Target: bacterial single-stranded DNA-binding protein.

Target sequence: MQKGSVNKVVLIGHLGGNPESRFTPSGAAVANFTLATNESWKDSNGEIQDKTEWHRCVMFGKSAELAGDLLKKGQLIYTEGKLQTRNWEDNNGVKRYTTEVVCEQFTMLGRKMESNNSPSQPMNQQNAGPSTEEIDDDLPF

Starting binder sequence: SSYLYEATQDFMTYVIYSFLREGEVEEARQVVALVQRVQENAGDERAIYRILEELRRFLEANSPRLLRAYDRFEERLAQ

Predicted structure:
């Protein structure tokens, strides 16, 4: 039980593959999957940078059953959870660490919309950071 | 029903992304709750329209920019 601290993760991203399902010894469902999140920004030299982060996600219990049943590679989801780090030993006896997002729930989302005022530049697909006057007047709907 | 449902989910996803991009996590989470309610009411167009009215009021209070986007979305639904 933690007091006086916060461990919270919020992600929106696409599944890297179908969840892999298993059960704990106590019979609780476990689902493992990866989420991709993408970020673009201008660095101090004005150059566009892109980064994809891959998050190792795990769910337990009923949410894991739903994830295994409903989620597929490429599905966009919103999820909330917390960071948790496990250790293990490799074949050489070296201690290794894996950080995962323990997802408490997920919400399947619709398709991500492209802005009409940004005419399809794939390199700078997110207008995050560079535009303070980003106008979303034109919707794909 | 399918059109309204899918269009609503797509629009709400756009709204969630927009709030998250601005760092407005609590606002995004409230819209996620509306998405969940839309999904629970997938075959009930009256319920979906009521949820959309809740979204409009929420945007009115929290984002004039996204309220303008909502007005455009609503116009397209009427056509």
């Amino acid at each position: 039980m933690q007091k006086g601290s916060v461990n919270k993760v919020v992600l929106i991203g696409h599944l890297g593959g179908n969840p892999e399902s298993r059960f704990t010894p106590s019979g609780a469902a476990v689902a493992n999957f990866t989420l991709a999140t993408n970020e673009s920004w201008k660095d101090s030299n004005g150059e566009i940078q892109d980064k994809t982060e891959w998050h190792r996600c795990v769910m337990f219990g009923k949410s894991a059953e739903l994830a295994g049943d409903l989620l597929k590679k490429g599905q966009l989801i919103y999820t909330e959870g917390k960071l948790q780090t496990r250790n293990w030993e490799d074949n050489n006896g070296v201690k290794r660490y894996t950080t995962e997002v323990v997802c408490e729930q997920f919400t399947m989302l619709g398709r991500k919309m492209e802005s009409n005022n940004s005419p399809s530049q794939p390199m700078n697909q997110q207008n995050a950071g560079p535009s303070t006057e980003e106008i979303d007047d034109d919707l794909p709907f | 029903s399918s059109y309204l449902y899918e269009a609503t989910q797509d629009f709400m996803t756009y709204v969630i992304y927009s709030f998250l991009r601005e760092g407005e996590v609590e606002e995004a989470r409230q819209v996620v709750a509306l998405v969940q309610r839309v999904q629970e009411n997938a075959g009930d167009e009256r319920a979906i329209y009521r949820i959309l009215e809740e979204l409009r009021r929420f945007l009115e209070a929290n984002s004039p920019r996204l309220l303008r986007a909502y007005d455009r979305f609503e116009e397209r639904l009427a056509q």

All structures and outcomes here come from computed predictions, not from measurements.

## Step 1: T13->N

Binder T13, in helix 1, rests against target L109 and G110 and hydrogen-bonds to the G110 backbone. If T13->N is introduced, the predicted verdict for binding is impairment, and the starting design remains the baseline. The variant cannot be placed reliably on the target, so its contacts offer no explanation.

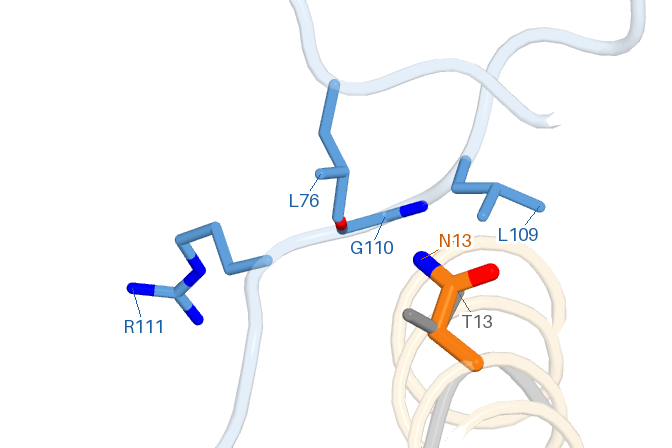
T13->N overlaid on the baseline pose, with the old side chain gray, the new one orange, and target L76, L109, G110 and R111 blue. Here and below, any dashes link polar atoms that lie close in one sampled model; some don't hold up in repeat predictions, and the text doesn't count them.

## Step 2: R76->M

In helix 4, binder R76 lies against the target's terminal F141 and hydrogen-bonds to its backbone. If R76->M goes ahead, the baseline is expected to be roughly matched, so it stays. Methionine keeps the packing without the hydrogen bond. Binder R72 now meets target F141 and binder R21 forms a salt bridge with target D138, which may compensate.

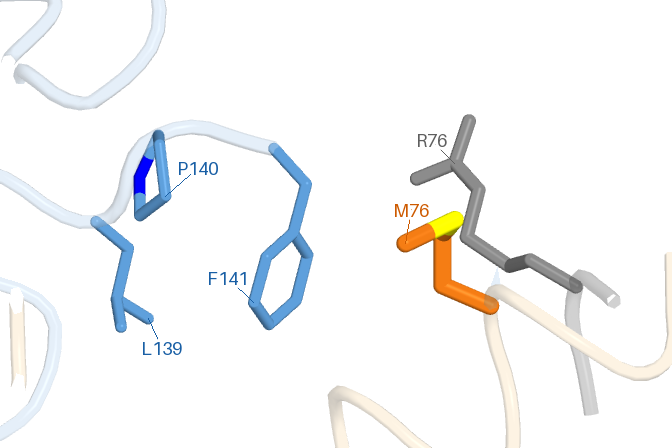
R76->M beside target L139, P140 and F141.

## Step 3: E6->N

Binder E6, in helix 1, has no lasting target contact. E6->N leaves the modelled hold on the target tighter and joins the baseline. N6 packs against target R111, perhaps settling this end of the helix. Binder Y5, I16 and L20 gain contacts with target K112, Y78 and V10, respectively, while binder T13 lets go of target G110.

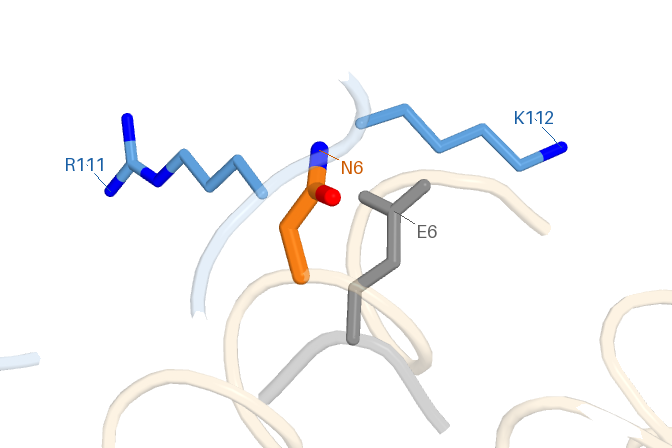
E6->N beside target R111 and K112.

## Step 4: Q39->N

From helix 2, binder Q39 hydrogen-bonds to the backbone of target M108. With Q39->N, the computed verdict is improved binding, and the substitution is carried forward. Asparagine makes the same bond with a shorter, less flexible side chain that may fit better. Binder Q9 gains a hydrogen bond to the target G110 backbone, while target T107 gains packing from binder V35 and loses its bond to binder Q36.

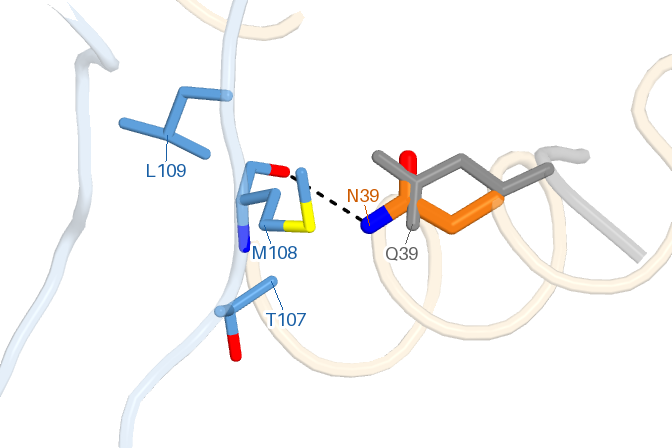
Q39->N with target T107, M108 and L109.

## Step 5: E26->A

Binder E26 sits in helix 2 without a consistent partner on the target. E26->A is predicted to bind about as well as the baseline and is not kept. Alanine finds no partner either, which probably explains the tolerance, although binder R29 stops packing against target E80.

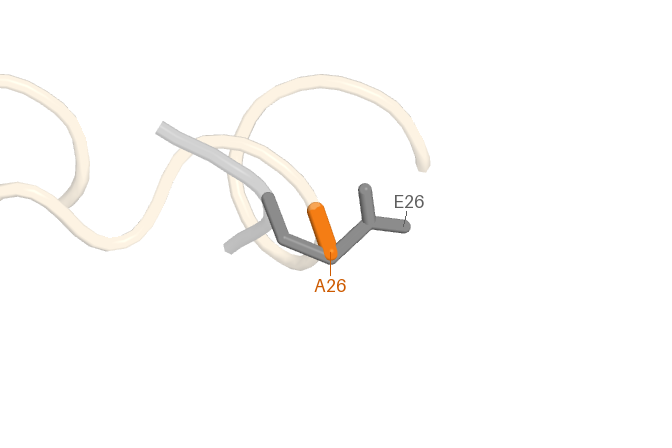
E26->A, with no target residue near enough to draw.

## Step 6: D10->E

Binder D10, in helix 1, contacts target R111 and P140 and forms a salt bridge with R111. D10->E leaves the predicted hold looser, so aspartate stays. Glutamate retains the bridge but trades target P140 for F141, and binder R29 loses its packing with target E80. Charge alone seems insufficient, and side-chain length probably matters too.

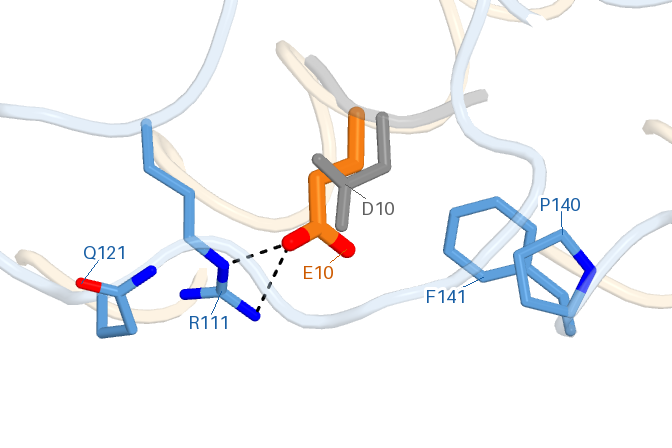
D10->E among target R111, Q121, P140 and F141.

## Step 7: E40->A

Binder E40, in helix 2, does not steadily engage the target. If E40->A is introduced, the predicted verdict is essentially no change, and the baseline stands. Alanine is similarly unengaged. Nearby, binder Q36 gains packing and a hydrogen bond with target T107, without evident benefit.

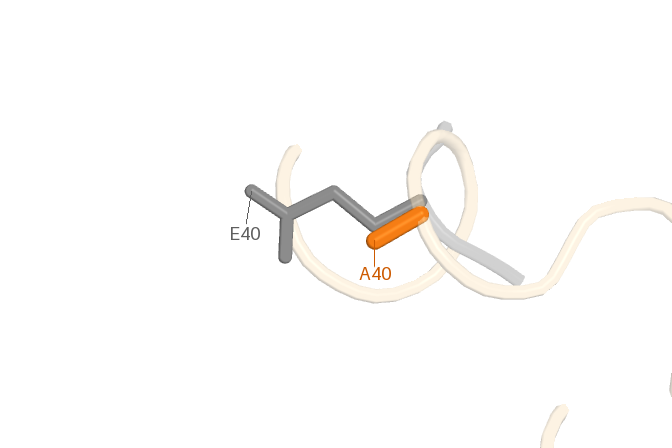
E40->A, with no target residue in drawing range.

## Step 8: V35->D

Binder V35, in helix 2, nestles against target T107 and L109. If V35->D goes ahead, the baseline is predicted to be by far the better binder, and valine is retained. No dependable bound arrangement emerges. A plausible cause is the cost of stripping water from a carboxylate beside the target's nonpolar L109.

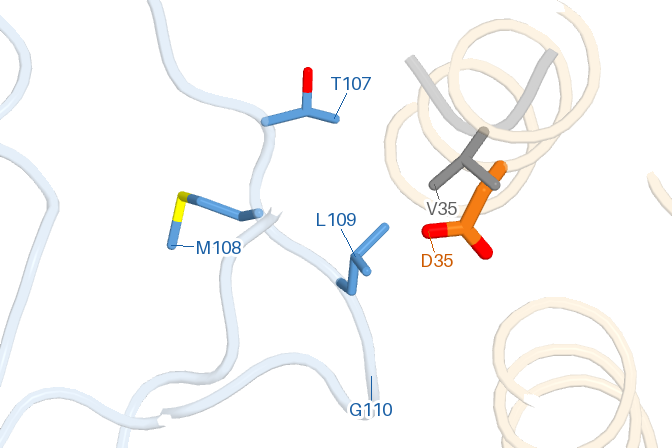
V35->D with target T107, M108, L109 and G110.

## Step 9: D10->S

This substitution replaces the binder aspartate that pairs with target R111 and touches P140. D10->S leaves the modelled grip looser and is set aside. Serine still meets target P140 but loses both the packing and the salt bridge with R111, probably because it is small and uncharged.

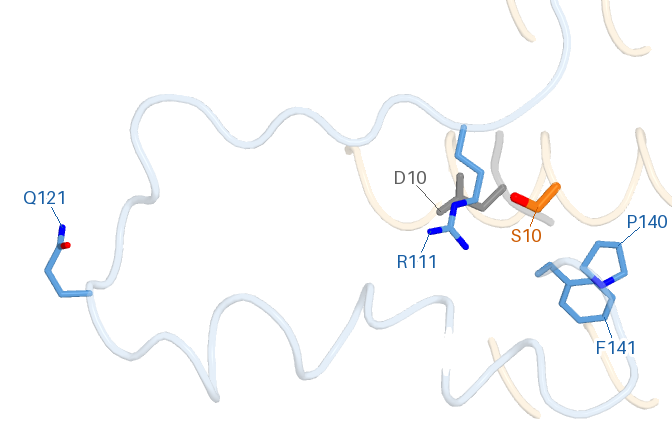
D10->S among target R111, Q121, P140 and F141.

## Step 10: L20->H

Binder L20, in helix 1, covers V10 and I12 on a target strand. With L20->H, the computed verdict is impaired binding, so leucine stays. Histidine only grazes target V10. Its flat, polar ring seems a poor match for this aliphatic patch.

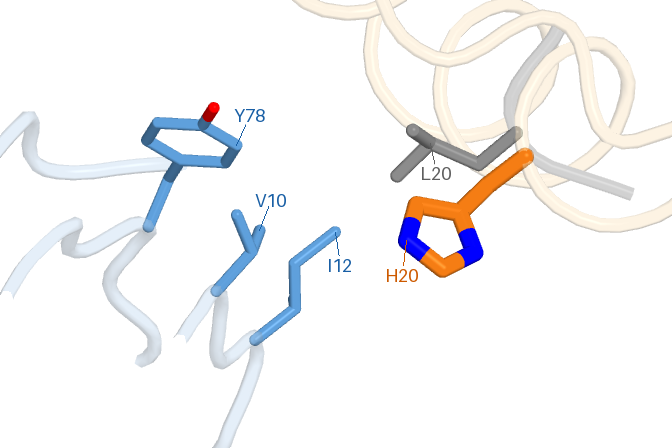
L20->H near target V10, I12 and Y78.

## Step 11: N6->G

Binder N6, adopted in step 3, leans on target R111. Against N6->G, the baseline is expected to remain the better binder. Glycine scarcely reaches target R111, and binder D10 also stops packing there. Binder R29 loses its packing with target E80 and its proximity to target K8. As in step 3, side-chain contact with target R111 appears useful here, though glycine may also weaken the helix.

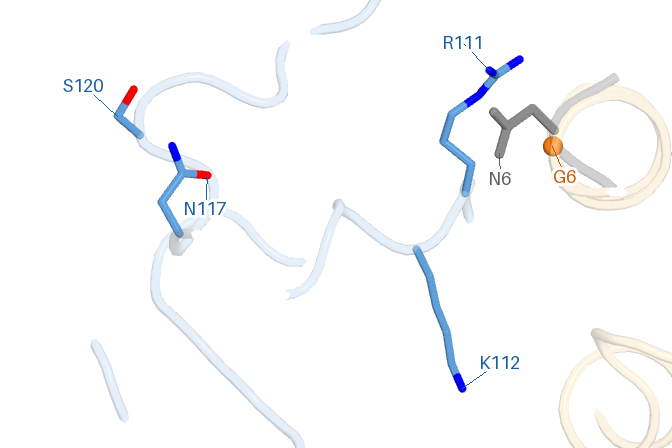
N6->G with target R111, K112, N117 and S120.

## Step 12: D71->E

Binder D71, in helix 4, makes no persistent contact with the target. D71->E leaves the predicted hold about as it was and is not adopted. Glutamate makes none either, so the extra length presumably has little to act on.

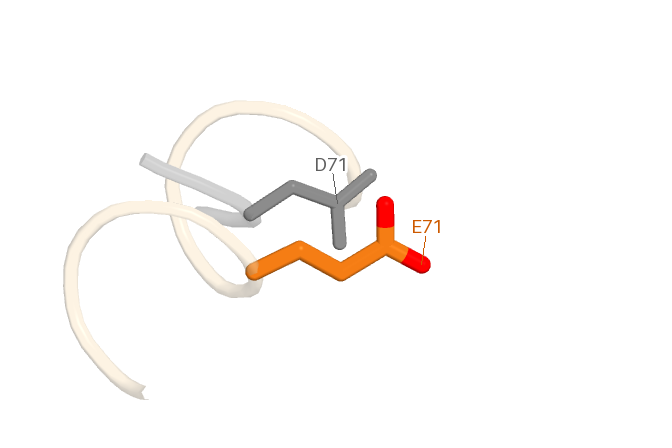
D71->E, with no target residue close enough to show.

## Step 13: I16->F

Binder I16, in helix 1, lightly brushes target I12, Y78 and L109. If I16->F is introduced, the predicted verdict is severe impairment, and isoleucine stays. The ring packs against all three, but contacts earlier in the helix rearrange. Binder Y5 and N6 lose their packing with target K112 and R111. Binder Q9 moves its hydrogen bond from the target backbone at G110 to M108, and binder D10 gains one to the target R111 backbone. The added bulk may disturb how the helix sits.

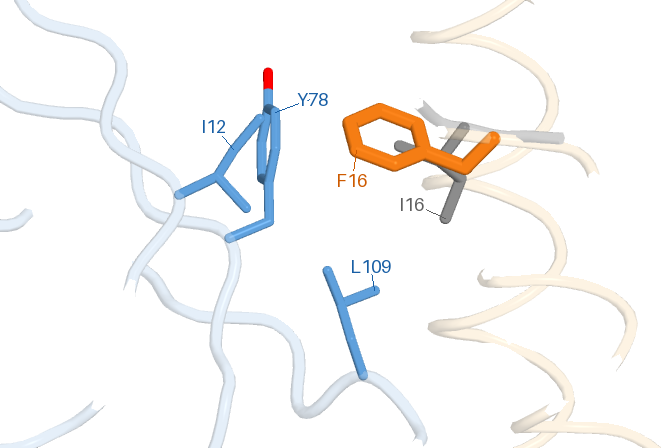
I16->F against target I12, Y78 and L109.

## Step 14: D10->Y

Here an aromatic ring replaces binder D10, the partner of target R111 and P140. If D10->Y goes ahead, the baseline is predicted to bind better, so it stands. Tyrosine loses those contacts and only skims target E133. The binder shifts, parting its Y5 from target K112 and its V35 from target L109, which binder Q9 now touches. Lost charge and added bulk probably both contribute.

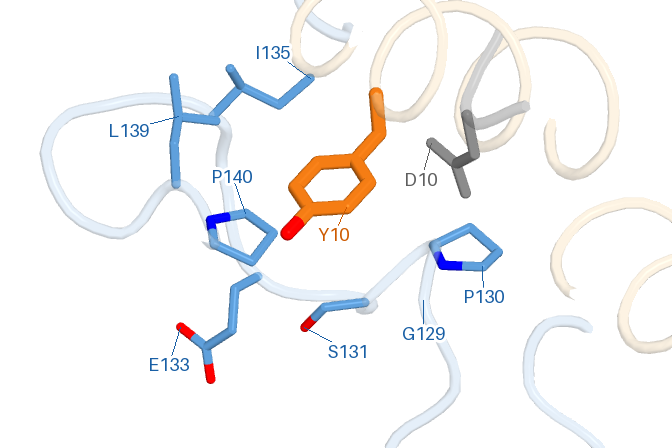
D10->Y near target residues including E133, I135, L139 and P140.

## Step 15: R21->F

Binder R21, in helix 1, makes glancing contact with P130, S131, T132 and I135 in the target's tail. R21->F leaves the computed hold much as it was and is not carried forward. Phenylalanine settles against target I135, while binder R29 loses packing with target E80. These changes may offset each other, or both may be minor.

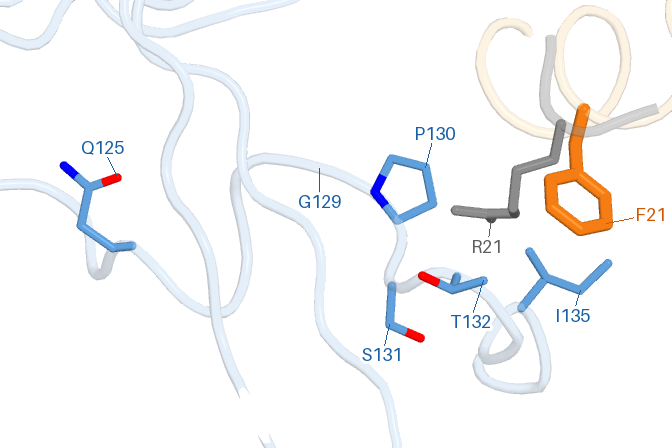
R21->F near target Q125, G129, P130, S131, T132 and I135.

## Step 16: Y17->I

Binder Y17, in helix 1, rests on target I12. With Y17->I, the predicted verdict is improvement, and this variant becomes the baseline. Isoleucine keeps that contact, while target T107 regains its hydrogen bond with binder Q36 and loses packing with binder V35. A compact aliphatic group may suit the strand better, although the contacts do not settle the reason.

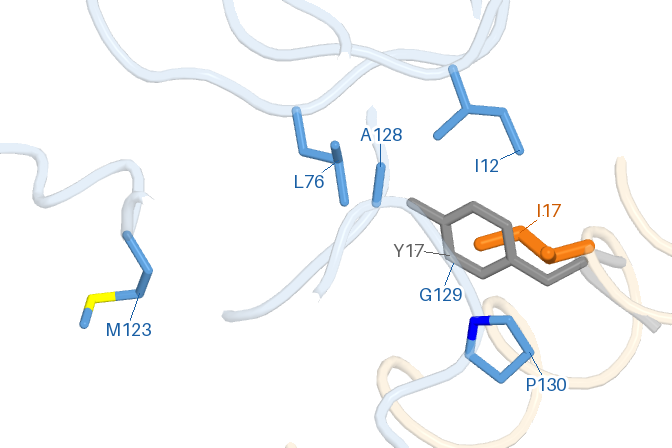
Y17->I with target I12, L76, M123, A128, G129 and P130.

## Step 17: V35->L

Binder V35 now packs against target L109 alone. If V35->L goes ahead, the baseline is expected to be much the better binder, so valine stays. Leucine still meets target L109, but the bond between binder Q36 and target T107 disappears. Gaining that bond made little difference in step 7, so a tight limit on side-chain size or shape seems the likelier explanation.

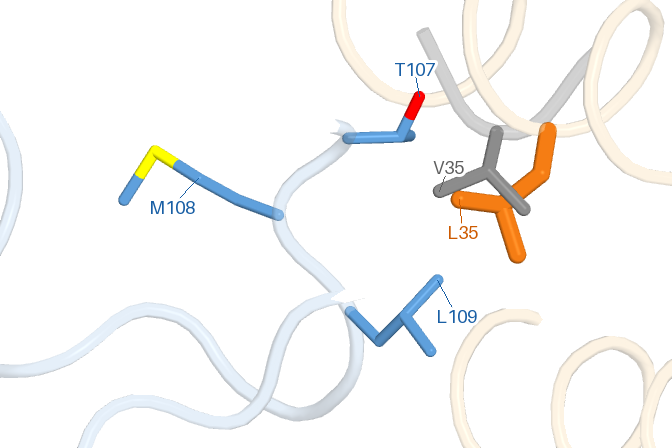
V35->L beside target T107, M108 and L109.

## Step 18: N39->H

Binder N39 hydrogen-bonds to the backbone of target M108. N39->H leaves the predicted hold far looser and is not kept. Histidine preserves the bond, but binder Q9 loses its own to the target G110 backbone. Since glutamine, asparagine and histidine all reach target M108, the fit of the side chain probably matters beyond the bond itself.

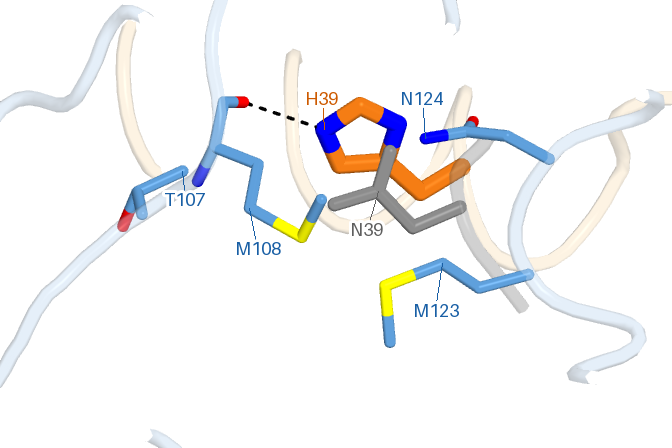
N39->H with target T107, M108, M123 and N124.

## The resulting design

The best design in the series carries E6->N/Y17->I/Q39->N. It is predicted to bind far better than the start, and its interface is modelled with confidence.

Final binder sequence: SSYLYNATQDFMTYVIISFLREGEVEEARQVVALVQRVNENAGDERAIYRILEELRRFLEANSPRLLRAYDRFEERLAQ

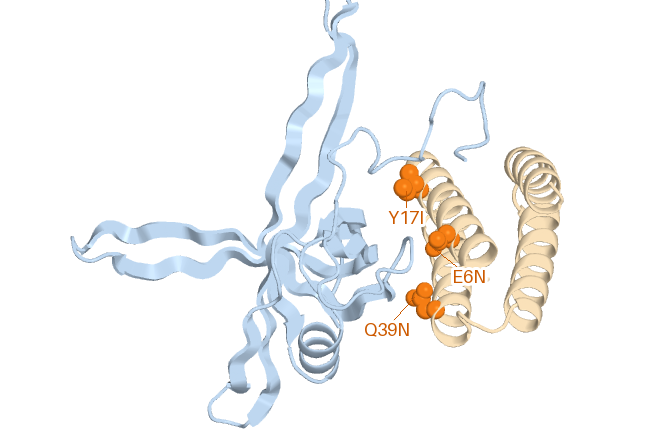
The final complex, with the target pale blue, the binder pale orange and the side chains from E6->N/Y17->I/Q39->N as orange spheres.

## What the target wants from a binder

The predictions favor aliphatic side chains over the target's strand residues V10, I12 and Y78, supplied by binder I16, I17 and L20. At each of these positions, the ring-bearing alternative fares worse. At target R111, they favor asparagine at binder position 6 and aspartate at 10, where a longer acid, serine and tyrosine all fall short.

Along target T107 to L109, the preference is for valine at binder position 35 and a short amide at 39 that bonds to the M108 backbone. The substitutions most worth avoiding are aspartate or leucine at 35, histidine at 39 and phenylalanine at 16. Binder T13 is also preferred to asparagine.

Binder Y5, Q9, Y14, R29 and V32 add modelled contacts, as do Q36 at target T107 and F11 and F73 around target F141, but their preferences are untested. The single substitutions tried at binder positions 21, 26, 40, 71 and 76 change predicted binding little, making these the likeliest places to tolerate variation.